Mutational analysis of a minibinder against an actinomycete methyltransferase

The target was a class I SAM-dependent methyltransferase from Actinomycetes, or possibly one domain of it. Its site comprised two strand segments available for backbone pairing, flanked by helices and loops bearing both hydrophobic and charged side chains.

Target sequence: MFSDDDAAALYDVLRRARRRADVEWVEGTAATAQWNAEFDVATMTSHAFQCLVTDAELRASLRAIRAALRPGGRFAFETRHPQARAWEDWNPSNVTEVTDAGGRPLHVWHEISGVDGEVVTFHGTTADPDGTPLRVDRTSLRFLDEATLDGFLTEADFEVEARYGDWARGPVTGRSREIITIAGRR

Starting binder sequence: MKIIVAIPPRFIDDKGKFKIIIFEPDIEEAKEILKELAKELKTPKSKKFKKKLKNAIKILDILD

The two are predicted to dock like this:
């Protein structure tokens, strides 16, 4: 959440940017987007794709993204490679600090509550600085290997045009922690 | 060229509420604007969102 000063700075940058380029700031969902053949490039960043947990969510979201892209448009995103077992780093000894809307520092940590096939479920605790819990959230993330990911993409009429295992455009190997995908709309 | 960038929600209970930025005319201008946004968000309160903006720059950079 942004402070009032951060919100003002954000609006100032967007206002200045609109003098150089068309910039629009909106909120929405990937599954409910209603753009039609309007974009040349679509991205989901910071592993956002992994929030699509069920097959229905994946299919609906990919359909919406495809519909929003012009023919030949590209969808680019990154996911965590399941071989890296990144969720094992998500435990209460790894605390992060966030700031609420009023500028109050809060501490966040996670704890795995289950692994069921490709789906990892965990609890996120948000607490004040002295450790008093304020909320506990349950979340699930889905970790797809390349073959399964390609299956969903192909089903949704995408073609995988590039696949990288790191941000230096290296191939996916047995040591890769990321799967970076560039898919073209058919 | 028209580019849509979806940045994940802040908390998991905020399901499906992505921060969406739409850019024209090209990837280079989109990256420059994202860099300017990241610079303006200097407070500790915005640190996590700043990192997400940098991740968006990385994905746009890999496309080219």

The 64-residue binder paired its first strand with target V41 to T45 and its second with target D22 to G28, and its two helices covered adjoining surfaces. All structures and binding effects described here, however plausible, were computed rather than measured. Each variant was made from and compared with the baseline, the best design up to that point.

Variant 1. The model suggested that K2S, I21H, P44S and I59W greatly hindered recognition of the target. No reliable binding arrangement emerged, so the new contacts were unknown. Binder K2 had formed a salt bridge with target E38, and binder I59, in the second helix, had occupied a pocket lined by target T43, T45, A76, F77 and W167. Tryptophan may have been too bulky there.

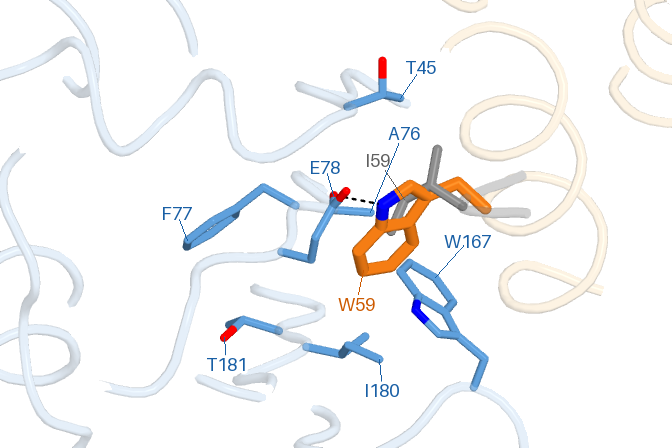
I59W is shown with the old side chain in gray, the new in orange, and target residues, including T45, F77 and W167, in blue. The close-ups each come from a single predicted structure, whose polar contacts are dashed; only those that persist from model to model count as bonds in the text.

Variant 2. For R10K, E36S and A56P, the predicted change in binding was a large decrease. In the binder's first helix, S36 lost glutamate's salt bridge with target R20 and its contact with target V13, and binder E29 also lost its bridge to that arginine. Binder P56 still met target T45, but proline lacks a backbone hydrogen bond donor and may have strained the second helix.

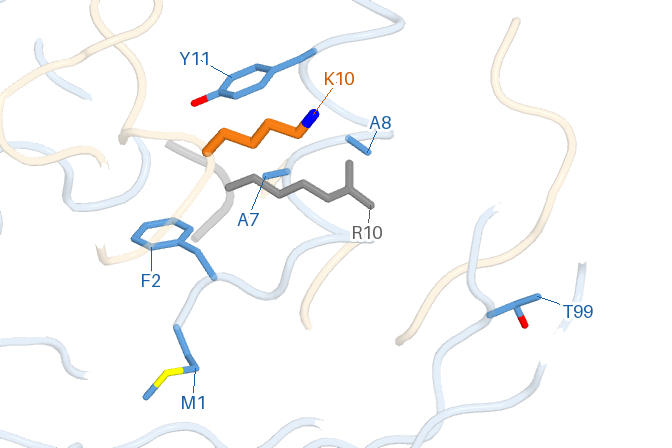
R10K is shown with target M1, F2, Y11 and T99.

Variant 3. After R10L, I22P and F49L, computed affinity worsened sharply. In the binder's second strand, P22 could not retain isoleucine's backbone hydrogen bonding with target E24, and it lost contact with target W35. Binder L49 met target L10 in place of target F2 and W25. Interrupted strand pairing and lost aromatic packing were both plausible causes.

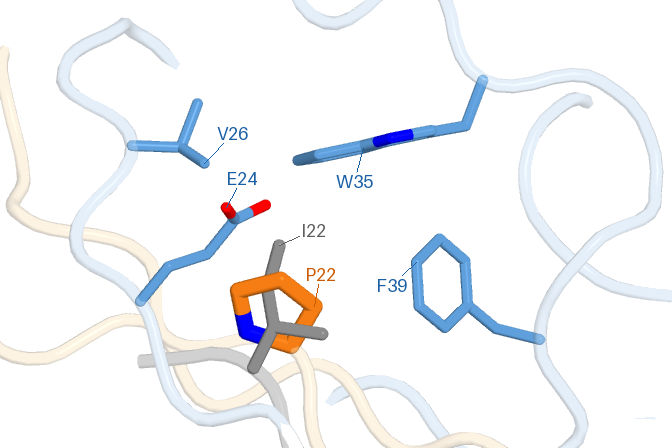
I22P is shown with target E24, V26, W35 and F39.

Variant 4. Introducing F23L, E29V and N55E was predicted to weaken binding. Binder L23 rested more fully against target V23, but in the first helix V29 gave up the salt bridge to target R20. Binder E55 kept a hydrogen bond to target S46 while placing its negative charge near target E78. Poorer charge complementarity may have outweighed the added packing.

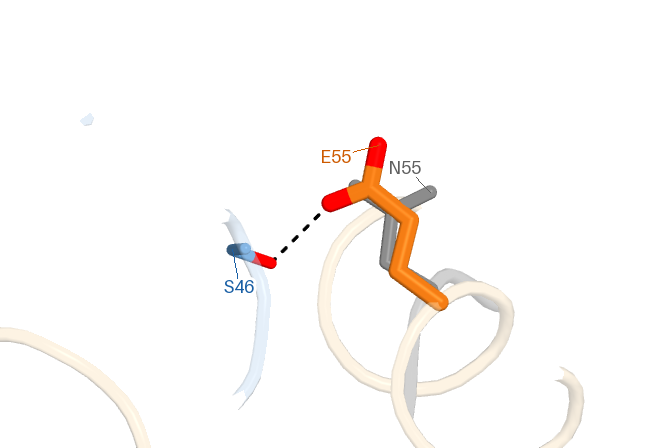
N55E is shown with target S46.

Variant 5. With I22V, F49M and A56Q in place, the binder fell far below the baseline in predicted binding. Binder V22 preserved backbone pairing with target E24 but no longer reached target W35, and binder M49 lost the contacts with target F2 and W25. Binder Q56 formed hydrogen bonds to target T43 and T45, yet binder A6 lost its backbone pairing with the latter. The new polar contacts apparently did not offset these losses.

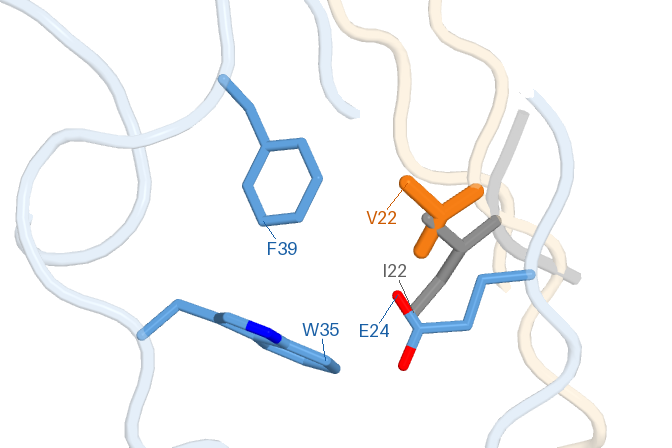
I22V is shown with target E24, W35 and F39.

Variant 6. The model suggested that K17F, I59L and D64E had little effect on recognition, and the baseline was retained. Binder L59 met the same pocket residues as isoleucine, consistent with tolerance for a similarly sized aliphatic side chain. Binder F17, in a loop, spread across target E27, G28 and T29 without evident net benefit.

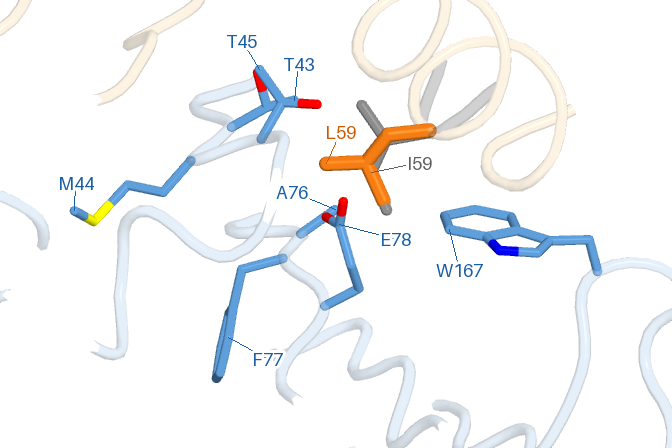
I59L is shown with target T43, T45, A76, F77 and W167.

Variant 7. For I7V, I12L, I20W and E36D, predicted binding decreased. Binder W20, in the second strand, added contact with target A30 and a hydrogen bond to the backbone of target G28. However, binder L12 lost contact with target T139, and the shorter binder D36 kept the bridge to target R20 but no longer reached target V13. These losses may have outweighed the gains.

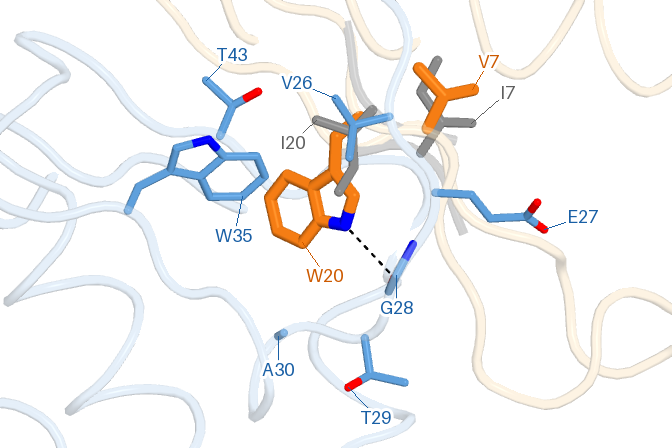
I20W and I7V are shown with target V26, G28, A30, W35 and T43.

Variant 8. After A6M, D13E and I20M, computed affinity improved, and this variant became the baseline. In the first strand, binder M6 kept its backbone pairing and extended its side chain against target T43, M44 and I65, probably filling space that alanine left empty. Binder E13 gained a salt bridge with target R135, although it remained near the acidic target D137, and binder M20 added contact with target T29. The individual contributions were not separated.

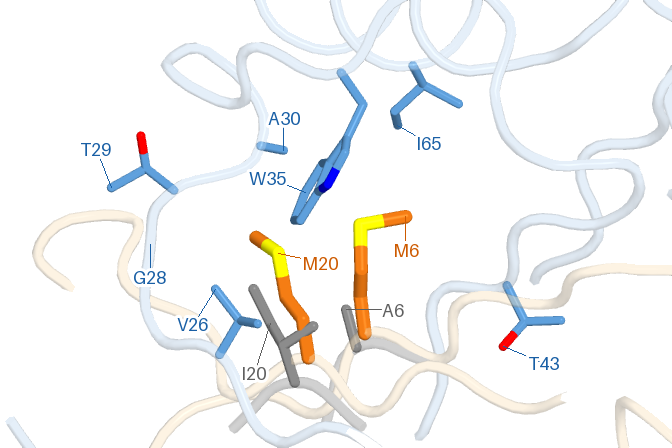
I20M and A6M are shown with target V26, T29, W35, T43 and I65.

Variant 9. Introducing I3W, V5I, E40Q and I59N was predicted to weaken binding greatly. Binder N59 formed a hydrogen bond to target E78 but lost most of the pocket contacts, suggesting that a short polar side chain suited this site poorly. Binder Q40 lost the salt bridge to target R16, and the larger binder W3 and I5 found no new partners.

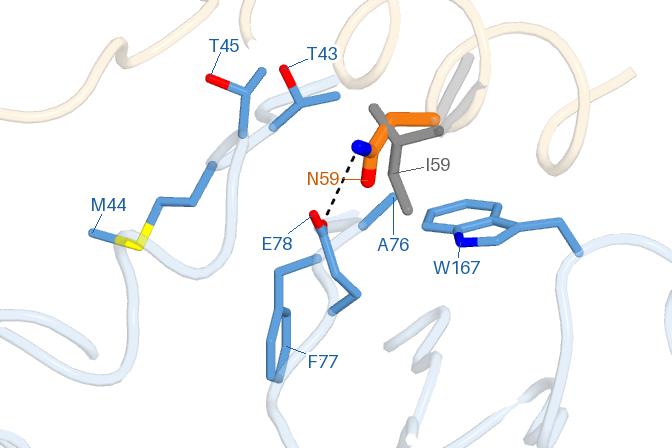
I59N is shown with target T43, T45, F77, E78 and W167.

Variant 10. With I12L, K45R, I62V and D64F in place, the binder was predicted to underperform the baseline. In its second helix, R45 retained contact with target T99 but lost lysine's salt bridge to target D5 and hydrogen bond to the backbone of target A101. Binder V62 still met target W167 but no longer lay against target Y164 and R169. Even chemically conservative mutations thus removed contacts.

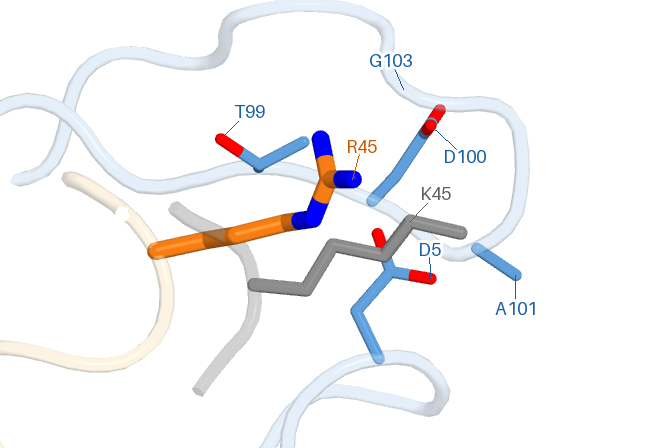
K45R is shown with target D5, T99 and A101.

Variant 11. The model suggested that P8Y, I22Q and F23Y severely hindered recognition. The binder shifted on the target, and its Q22 lost both backbone pairing with target E24 and contact with target W35 and F39. Binder Y8 reached the backbone of target A30, while binder M6 and F18 lost backbone pairing with target T45 and G28, respectively. Either the bulky loop residue or the polar strand residue could have driven the shift.

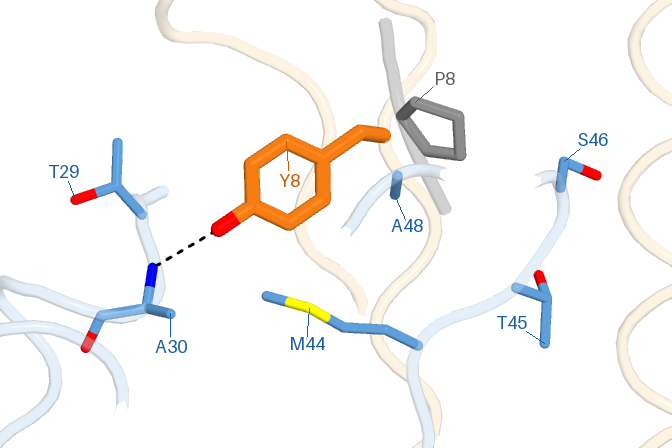
P8Y is shown with target A30, M44, S46 and A48.

Variant 12. For K19D, E24D, E40A and I59M, predicted binding increased, and all four were carried into the new baseline. Binder M59 retained the pocket contacts and also reached target E78 and I180, as might be expected of a longer, flexible hydrophobic side chain. Binder D19 traded a salt bridge with target E27 for a hydrogen bond to target W25, and binder A40 met target A9 instead of target V13 and R16. The gain came despite lost salt bridges and could not be assigned to one mutation.

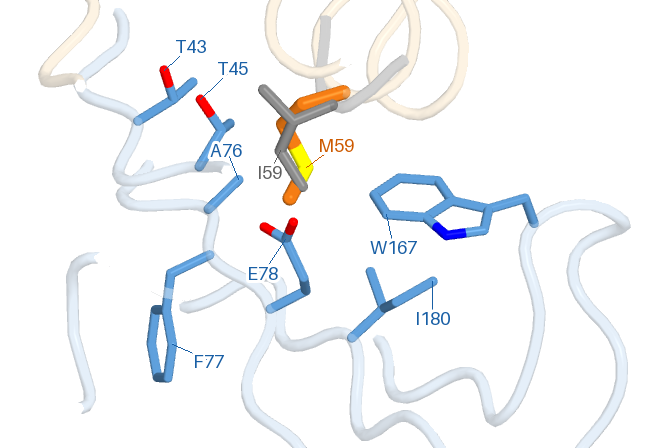
I59M is shown with target T43, F77, E78, W167 and I180.

Variant 13. After I4V, I7M and N55E, computed affinity was roughly maintained, and the baseline stood. In the first strand, binder V4 preserved backbone pairing and contact with target W35, F39 and A42, while binder M7 only grazed the surface. Binder E55 kept the hydrogen bond to target S46, suggesting that this mutation need not be costly.

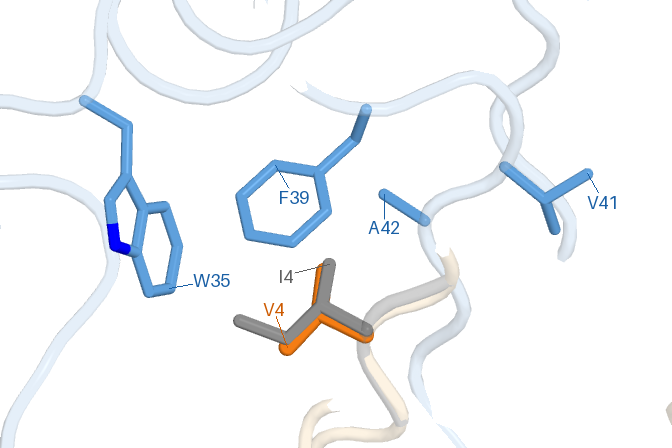
I4V is shown with target W35, F39, V41 and A42.

Variant 14. Introducing I22E, L41A, T43K and N55E was predicted to weaken binding. Binder E22 maintained backbone pairing but lost contact with target W35 and brought a like charge near target E24, as binder E55 did near target E78. In the loop between the binder's helices, A41 lost leucine's contacts with target F2, D6 and L10, and binder K43 lost the hydrogen bond to target D6. Repulsion and reduced packing may both have contributed.

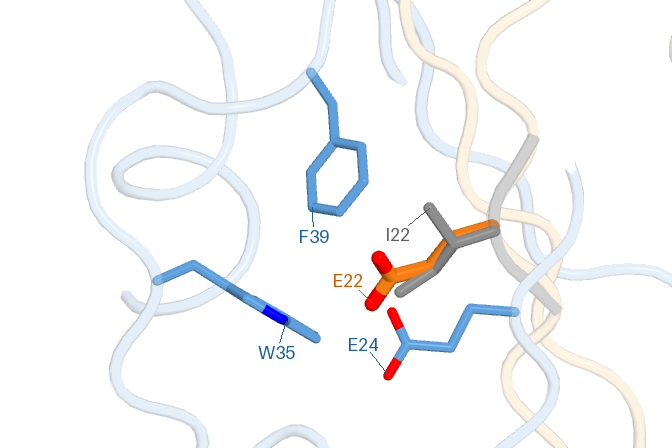
I22E is shown with target E24, W35 and F39.

Variant 15. With K58L, D61S and I62L in place, the binder approximately matched the baseline in predicted binding and did not replace it. Binder L58 retained contact with target W167, and binder L62 exchanged target Y164 for target I180. Binder S61 lost a backbone hydrogen bond to target R169. This end of the helix seemed tolerant provided that hydrophobic coverage persisted.

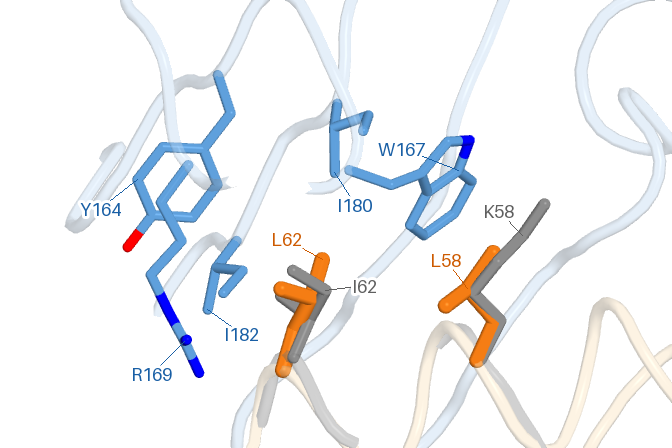
I62L and K58L are shown with target Y164, W167, R169 and I180.

The best design overall was variant 12, which carried A6M, D13E, K19D, I20M, E24D, E40A and I59M and was predicted to bind better than the starting design.

Final binder sequence: MKIIVMIPPRFIEDKGKFDMIIFDPDIEEAKEILKELAKALKTPKSKKFKKKLKNAIKMLDILD

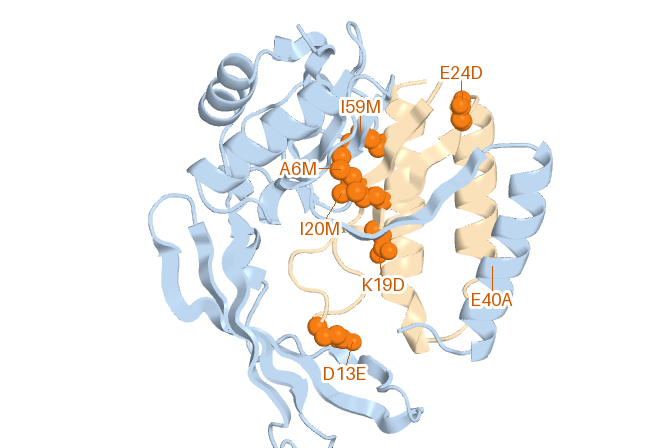
The final complex is shown with the target in pale blue, the binder in pale orange, and side chains that differ from the start as orange spheres.

The predictions favored a binder that kept both strands paired with the target backbone and filled the adjoining hydrophobic sites. Because mutations were always combined, preferences at single positions remained inferences. The favored design placed methionine at binder position 6 against target M44 and I65, at position 20 against target V26 and W35, and at position 59 in the pocket beside target F77 and W167. Binder position 22 was best left as isoleucine, which combined backbone pairing with contact to target W35 and F39. Leucine appeared acceptable at binder positions 59 and 62, as did valine at position 4.

The predictions also favored retaining binder E29 and E36 opposite target R20, and binder L41 and F49 against target F2 and nearby hydrophobic residues. They argued against proline in the paired strand or second helix, shorter or polar side chains at binder position 22, tryptophan or asparagine at position 59, and new side-chain hydrogen bonds gained at the expense of backbone pairing or hydrophobic packing.